# Shaping a minibinder against a bacterial alpha/beta hydrolase

The target is a bacterial alpha/beta hydrolase, possibly one domain of a larger protein. Its site consists mainly of a helix near the C-terminus, the loop leading into it, and a neighboring helix from early in the chain.

Target sequence: MKANQLDILIVPGYKGSDPDHWQTRWEKKLSTARRVQQTHWSKPICEEWVNEVKIAIAQSQKPIVIIAHSLGVPTTIHATLKNAEKVRGAFFVAPPDVSNEKIRPKHLMTFGPYHCKKLSFPSVVIASRNDEFCQFSVAEKLAGDWGALFVDAGLSGHINVESGHGPWPEGLMVFSHFLAKI

The starting binder, with 71 residues and three helices: MNEIEELFEKLLSYSKNDEEKYEQLINDAIQLQKKFEKNGKIKNGFITDENFDEFIKELKKRVEKRIKEEK

This is the structural model for those sequences.
Amino acid sequence: MKANQLDILIVPGYKGSDPDHWQTRWEKKLSTARRVQQTHWSKPICEEWVNEVKIAIAQSQKPIVIIAHSLGVPTTIHATLKNAEKVRGAFFVAPPDVSNEKIRPKHLMTFGPYHCKKLSFPSVVIASRNDEFCQFSVAEKLAGDWGALFVDAGLSGHINVESGHGPWPEGLMVFSHFLAKI
Amino acid sequence: MNEIEELFEKLLSYSKNDEEKYEQLINDAIQLQKKFEKNGKIKNGFITDENFDEFIKELKKRVEKRIKEEK
């Protein structure tokens, strides 16, 4: 599908996505992209975050593609358990292991556990081999459970500004390729 | 339609149902990023809005060249 035929929902993680983040740069350049707003970016509450994604889905009048990073991934999984008929696909980047009790900051585990059933829509999971918030094998298993295409991003940290992913051109190519298949 | 949406249209036109062409485009993006890192336009993953716009335009030009050479 072409990008302008879709509503593109940007779902950031913990503390949101600052101006230099690849999600912010993509949001500015994709004419049908909008960010799901949260009241408390630094004090995330799972139920509140999930509800905002559900509202954004309900308001859409086009097929939806969701672009989620980090804590935005479990938020999206929970929000799409029901009433996901408008969701045409999801692009999941650097999912945290929200079942890991040792994960930091501790807010992340309050979004667990993941739903482990096959999703009703096509998806991609992009994982880094050295993500401090999720072992690579855990991300690969999540992709398998969800029926997602699994993409190895190599040694990419948490795929954020600190790991060098402001522009993230490789991610743009993966996203374009995903849109072509749905 | 803006520059990134035009890029997506050209990527689709060139590489639809062709994994070898898709791999070529991945390599093009990687090489262009390396060029921008070498000339200081990307520093530790940071890029200005202006240089990001340039990056998108340059990548689009590379895809356009591949499309023309195929014809």
């Amino acid at each position: 599908m072409k990008a302008n035929q879709l509503d593109i929902l940007i779902v950031p993680g913990y503390k949101g996505s600052d101006p230099d983040h690849w999600q912010t740069r993509w949001e500015k350049k994709l004419s049908t992209a909008r960010r799901v707003q949260q009241t408390h970016w630094s004090k995330p509450i799972c139920e509140e975050w999930v509800n905002e994604v559900k509202i954004a889905i309900a308001q859409s009048q086009k097929p939806i593609v969701i672009i989620a990073h980090s804590l935005g991934v479990p938020t999206t999984i929970h929000a799409t358990l029901k009433n996901a008929e408008k969701v045409r696909g999801a692009f999941f980047v650097a999912p945290p292991d929200v079942s890991n009790e040792k994960i930091r900051p501790k807010h992340l585990m309050t979004f667990g556990p993941y739903h482990c059933k096959k999703l009703s829509f096509p998806s991609v999971v992009i994982a880094s081999r050295n993500d401090e918030f999720c072992q690579f094998s855990v991300a690969e298993k999540l992709a398998g459970d969800w029926g997602a295409l699994f993409v190895d991003a190599g040694l990419s940290g948490h795929i954020n500004v600190e790991s060098g992913h402001g522009p993230w051109p490789e991610g743009l190519m993966v996203f374009s390729h995903f849109l072509a298949k749905i | 339609m803006n520059e990134i949406e035009e890029l997506f249209e050209k990527l689709l036109s060139y590489s639809k149902n062709d994994e070898e062409k898709y791999e070529q485009l991945i390599n093009d993006a990687i090489q262009l990023q390396k060029k921008f890192e070498k000339n200081g336009k990307i520093k530790n993953g940071f890029i200005t809005d202006e240089n990001f716009d340039e990056f998108i335009k340059e990548l689009k030009k590379r895809v356009e060249k591949r499309i023309k050479e195929e014809k």

All structures and binding effects here come from computation, with none measured in the laboratory. Each step makes replacements in the working design, the best binder so far, and is compared with it.

## The target's C-terminal helix and the patch around its R25

What happens when L11H in helix 1, A29G in helix 2 and D49P in helix 3 arrive together? Predicted binding is much weaker. H11 keeps the target's M173 but loses its S176, G29 hardly reaches target P169, and P49 gives up salt bridges to target R25 and K28. Glycine and proline may also unsettle their helices.

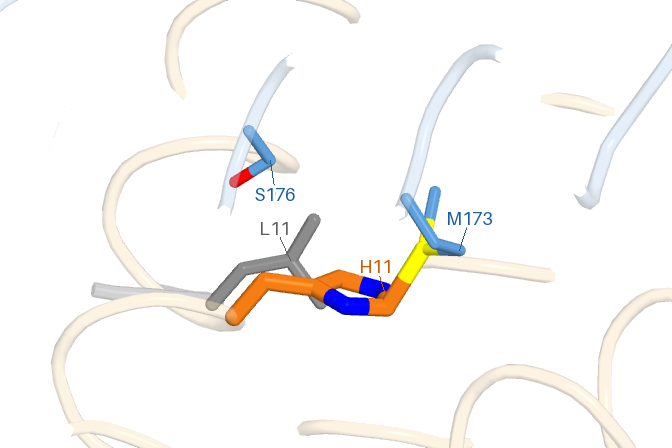
L11H beside target M173 and S176, with the old side chain gray, the new one orange and target residues blue. Dashes in these pictures mark polar contacts in a single prediction; only those that persist from model to model count as bonds in the text.

How about F46V and I47E in the binder's loop, with F52R in helix 3? These are predicted to destabilize the complex greatly, leaving no reliable pose. Binder I47 and F52 normally lie against the target's R25 and P167, and F46 against its D20. Charged side chains probably substitute poorly for that nonpolar packing.

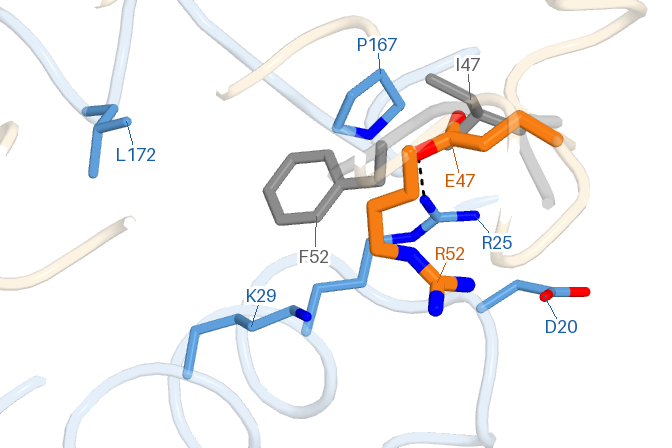
F52R and I47E with target R25, K29 and P167.

What does A29M do alone in helix 2? It weakens predicted binding. Methionine keeps alanine's contact with target P169 and adds target M173, but binder Q33 loses its hold on that proline. The longer side chain may crowd a close fit.

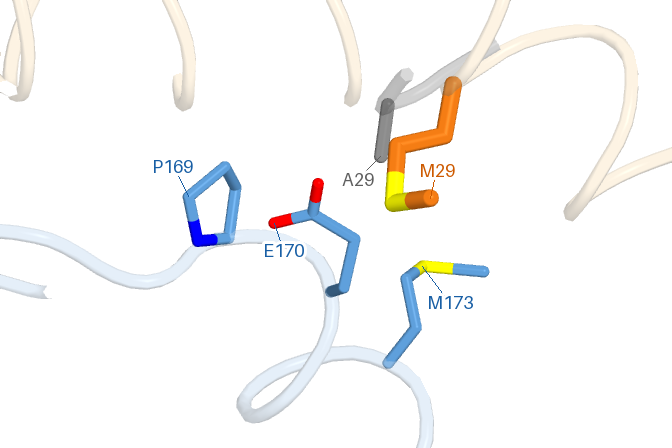
A29M with target P169, E170 and M173.

Suppose we combine F8Y in helix 1, Y22T in helix 2 and N44M in the loop? Predicted binding falls sharply, and the binder cannot be placed with confidence. Its F8 ordinarily sits among target L30, L172, F175, S176 and L179, a mostly oily pocket where a hydroxyl may lack a partner. The ring resting on target H177 also goes with Y22T, while binder N44 has little contact to lose.

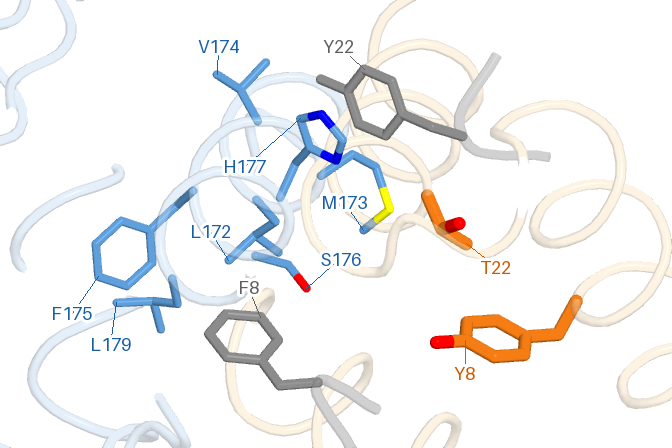
F8Y and Y22T, overlaid on the working design's pose, with target L172, F175, H177 and L179.

And if F8Y comes instead with N2I, near the binder's N-terminus, and D49I? Predicted binding is again far weaker, with no dependable pose. Tyrosine recurs as a suspect, but isoleucine also removes the charge that pairs binder D49 with target R25 and K28, so the cause stays open.

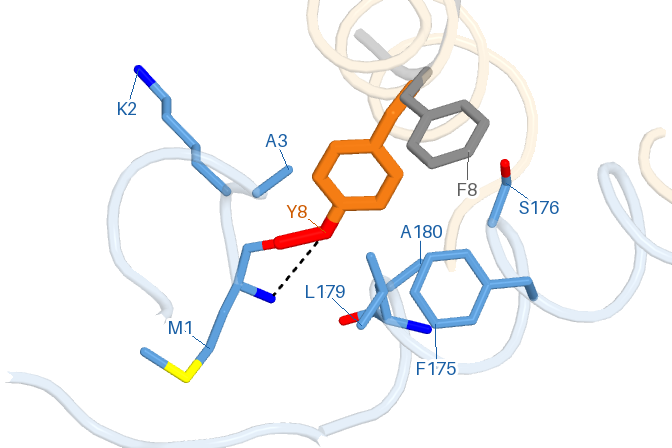
F8Y with target A3, F175, S176 and L179.

## Around the target's H177 and P169

What follows from three new aromatics, L12Y in helix 1 and E19W and Q33Y in helix 2? They are predicted to destabilize the complex severely, and its arrangement becomes uncertain. Beforehand, L12 meets target A180, E19 grazes target K181 and Q33 rests on target P169. The rings may be too bulky there.

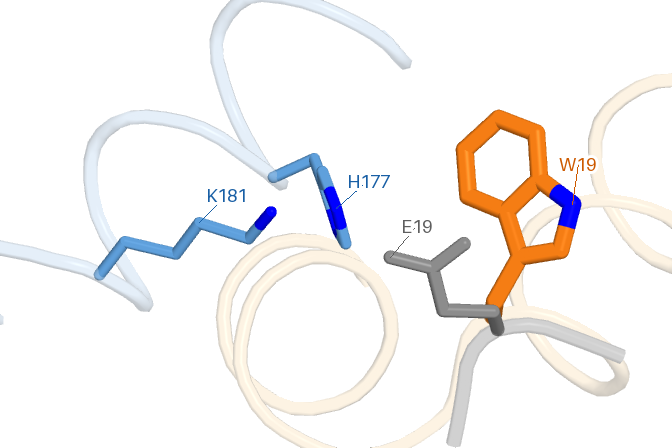
E19W, overlaid on the working design's pose, with target H177 and K181.

What about F55L alone, in helix 3? Predicted binding is much stronger. Leucine contacts target P169 as phenylalanine does, while binder Q33 gains a hydrogen bond to the backbone of target G164 and binder I42 reaches target P167. Leucine's shape plausibly lets its neighbors settle closer. F55L enters the working design.

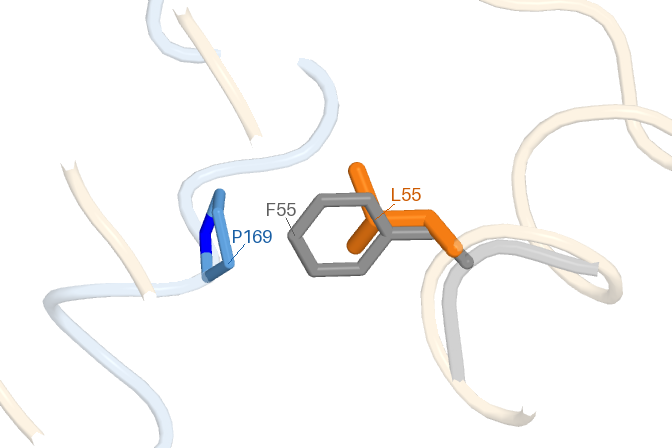
F55L beside target P169.

How does the binder respond to one replacement per helix, L11P, E19T and L59E? Its predicted binding is far weaker, and the pose shifts. P11 loses target M173, and T19 drops the hydrogen bond to target H177 and salt bridge to target K181 that E19 now makes. E59 brings a charge against target P169. Proline probably distorts helix 1 as well.

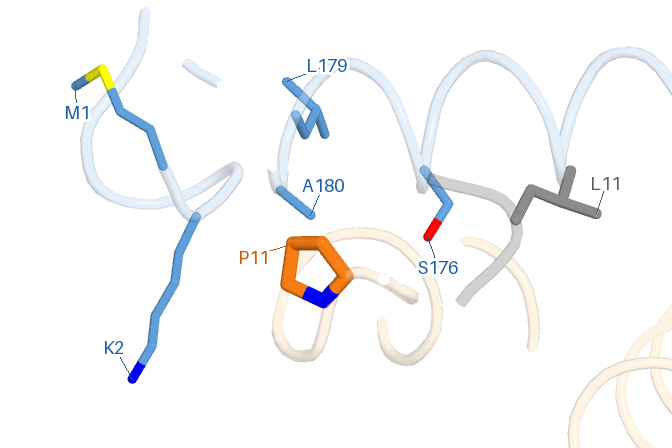
L11P, with the old binder overlaid on the new pose, near target S176, L179 and A180.

Where do E5T in helix 1, A29R and I47E lead? To a large predicted destabilization, without a trustworthy pose. In the working design, E5 hydrogen-bonds to target S31, A29 meets target P169, and I47 lies on target R25 and P167. Placing charges against those prolines is likely costly.

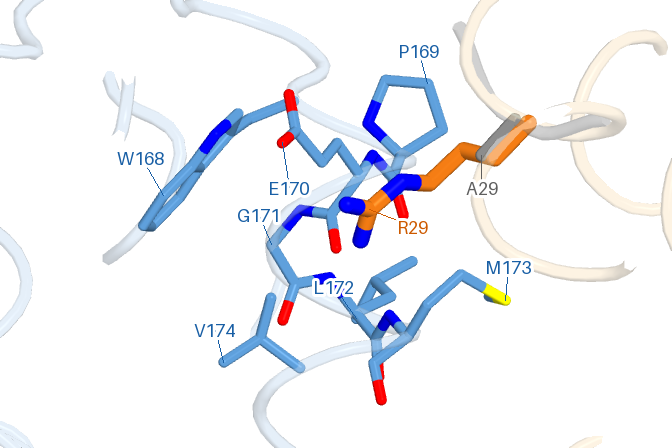
A29R, overlaid on the working design's pose, with target P169, E170 and M173.

What if we exchange hydrophobic shapes through F8M, L55I and L59Y? Predicted binding weakens. M8 retains target F175 and S176 but loses target A3, L172 and L179. I55 only brushes target P169, which binder Y59 now contacts, and binder E19 loses its polar bonds. Any of these could contribute.

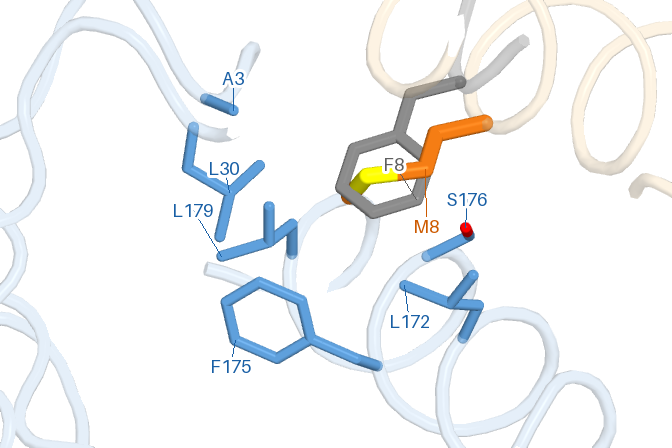
F8M among target L172, F175, S176 and L179.

## The target's loop and the helical face beside it

What comes of I42R and F46K in the loop, together with D49Y? The complex is predicted to be much less stable. R42 leaves target P167, K46 leaves target D20, and Y49 trades its salt bridge to target R25 for a backbone hydrogen bond and packing along the target's loop. Binder G45 and I47 lose their backbone hydrogen bonds, suggesting a rearranged loop.

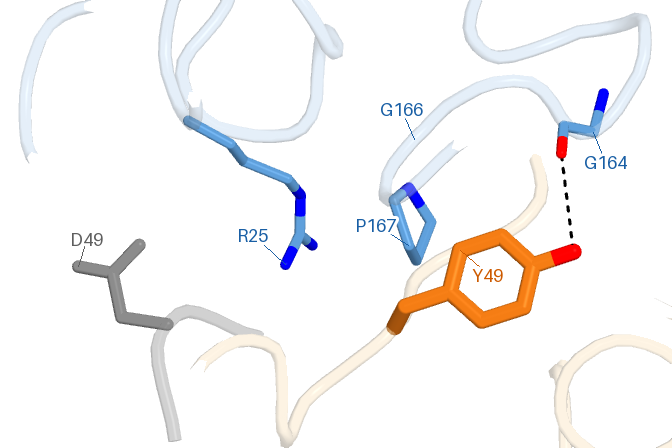
D49Y, with the old binder overlaid on the new pose, near target R25, G164, G166 and P167.

How does Y22D fare on its own? It is predicted to destabilize the complex. Aspartate gains a hydrogen bond to target H177 but loses tyrosine's contact with target V174. Binder E19 loses its bonds to target H177 and K181, and binder I26 leaves target M173. One new hydrogen bond apparently cannot repay these losses.

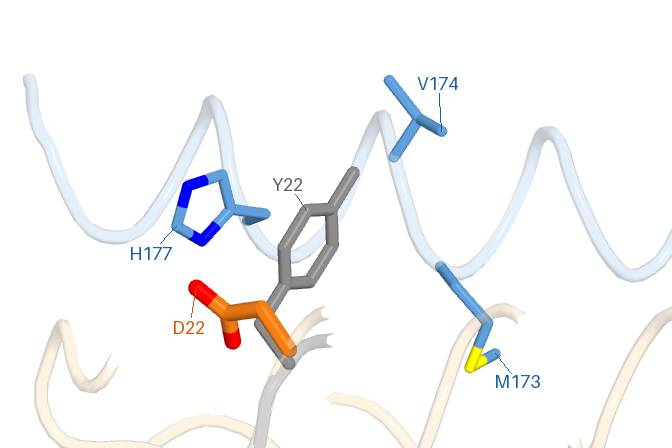
Y22D with target M173, V174 and H177.

What do N2S, F8L and F46L do together? They strengthen predicted binding, and all three are carried forward. S2 preserves the hydrogen bond to the backbone of target K29, and L46 stays on target D20. L8 touches less of the pocket, keeping target F175 and S176, while binder E5 gains target L30 and binder L25 gains target M173. Hydrogen bonds to the target's loop disappear, so the contacts do not readily explain the gain.

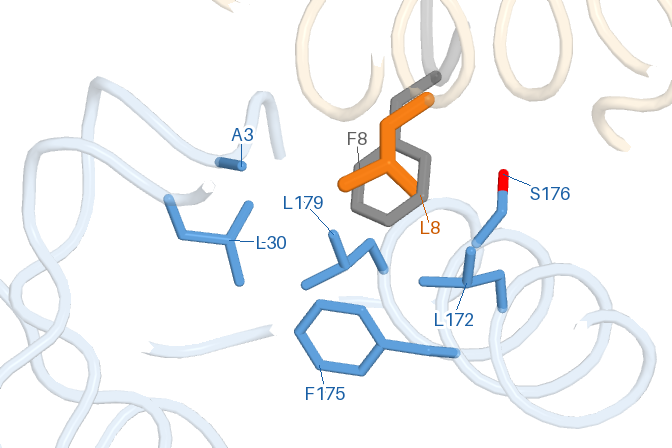
F8L among target L172, F175, S176 and L179.

Suppose helix 2 takes L25V and Q33Y, and the loop I42Q? Predicted binding becomes much weaker. V25 still meets target M173, and Y33 adds target P167 alongside P169, but Q42 loses isoleucine's packing on that same P167. Losing this nonpolar contact may matter, as may tyrosine's bulk, though neither is tested alone.

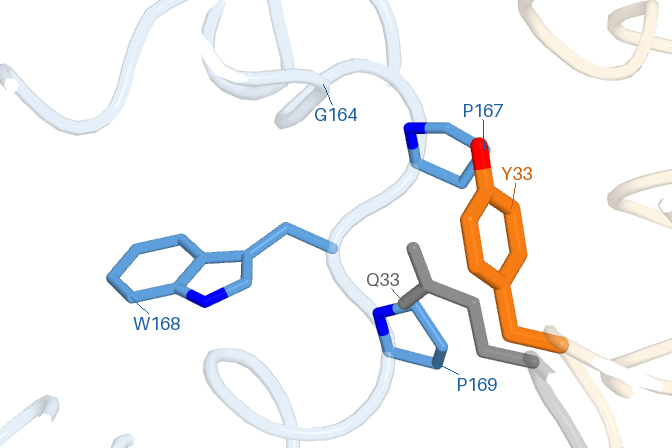
Q33Y with target G164, P167 and P169.

## The surfaces around the target's L172 and P169

What happens in helix 1 with L7I, L8F and L11F? Predicted binding is weaker. F8 regains its broad pocket contacts, I7 settles on target M173, and F11 adds target H177. Yet binder Y22 and L25 both lose target M173, so extra bulk on one helix may displace its neighbor.

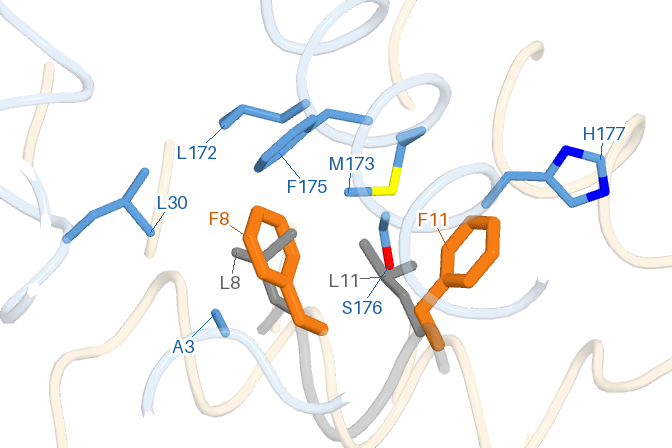
L8F and L11F with target L172, M173, F175 and H177.

And I4F and L12I in helix 1, with K34R in helix 2? This set is predicted to stabilize the complex and joins the working design. F4 keeps the target's K29, L30 and L172 and adds its W26, a natural partner for an aromatic ring. I12 extends from the target's A180 to its S176 and L179. Binder position 34 makes no lasting contact either way, so fuller helix 1 packing is the likely, though unisolated, reason.

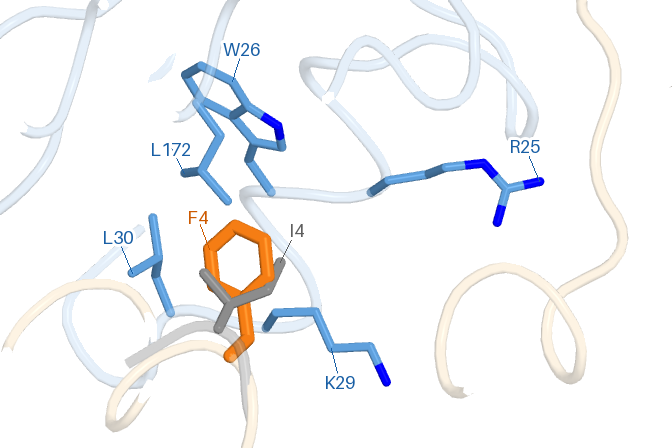
I4F with target W26, K29, L30 and L172.

How do I26F in helix 2, I47V in the loop and L55Y in helix 3 compare? They give weaker predicted binding. F26 and Y55 keep their predecessors' partners, but the shorter V47 stops packing against target R25, though its backbone hydrogen bond survives. Binder A29 loses target P169 and E170, perhaps pushed away by the new rings.

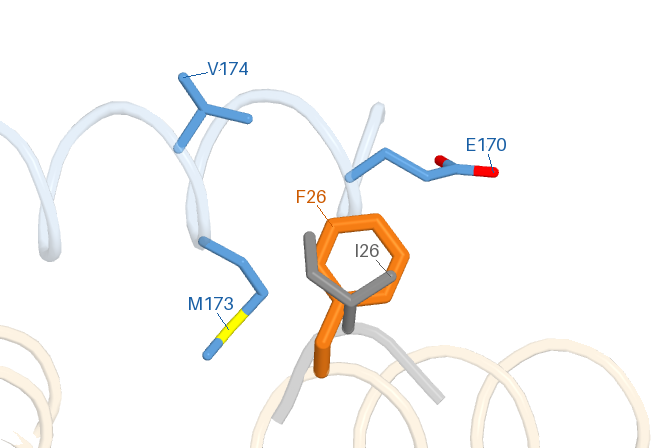
I26F with target E170, M173 and V174.

What does removing one carbon through L55V do? Predicted binding is far weaker. Valine keeps target P169 and even adds target P167, while binder I26 loses target E170. The contacts hardly explain so large a drop; valine's branching near the backbone may suit this helical position poorly.

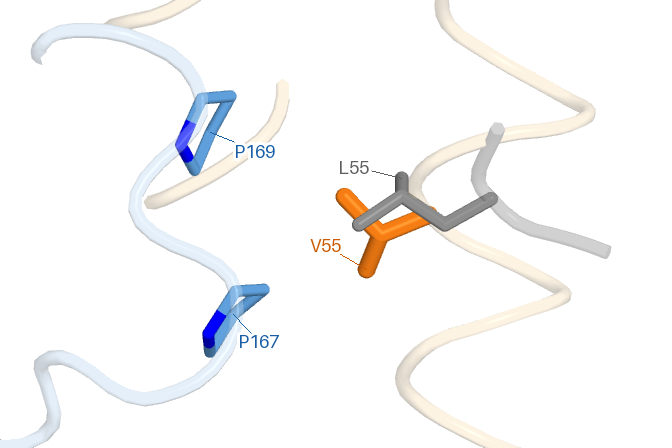
L55V beside target P167 and P169.

## The whole interface

The best design carries N2S, I4F, F8L, L12I, K34R, F46L and F55L. Its modelled interface is confident, and its predicted binding is much stronger than at the start.

Final sequence: MSEFEELLEKLISYSKNDEEKYEQLINDAIQLQRKFEKNGKIKNGLITDENFDELIKELKKRVEKRIKEEK

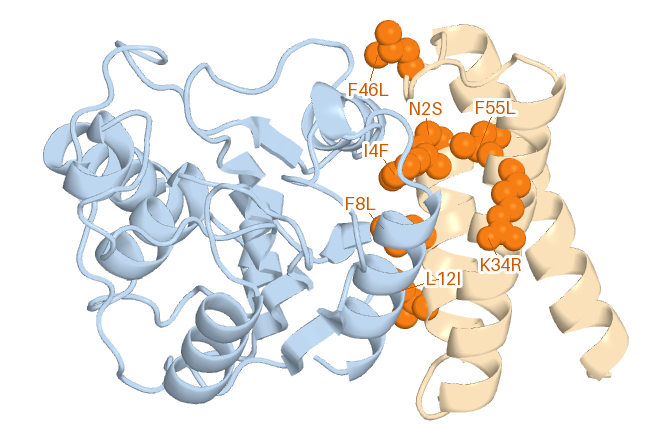
The final complex, with the target pale blue, the binder pale orange and side chains that differ from the start as orange spheres.

So what does this target want? The predictions favor a closely fitted hydrophobic face. The clearest preferences are at the target's P169: leucine over phenylalanine or valine at binder position 55, and alanine over methionine at 29. Tyrosine beats aspartate at binder position 22, beside target V174 and H177. Binder F4, L8, L11 and I12 cover the target's helices, and binder I42 and I47 its P167, although their support comes from grouped replacements.

Around this face, the favored design keeps polar partners: binder E5 with target S31, E19 with target H177 and K181, D49 with target R25, and D53 with target K29. The predictions argue against proline in the contact helices, charges at hydrophobic packing positions, tyrosine at binder position 8 or 33, and bulk that gains a contact at a neighbor's expense.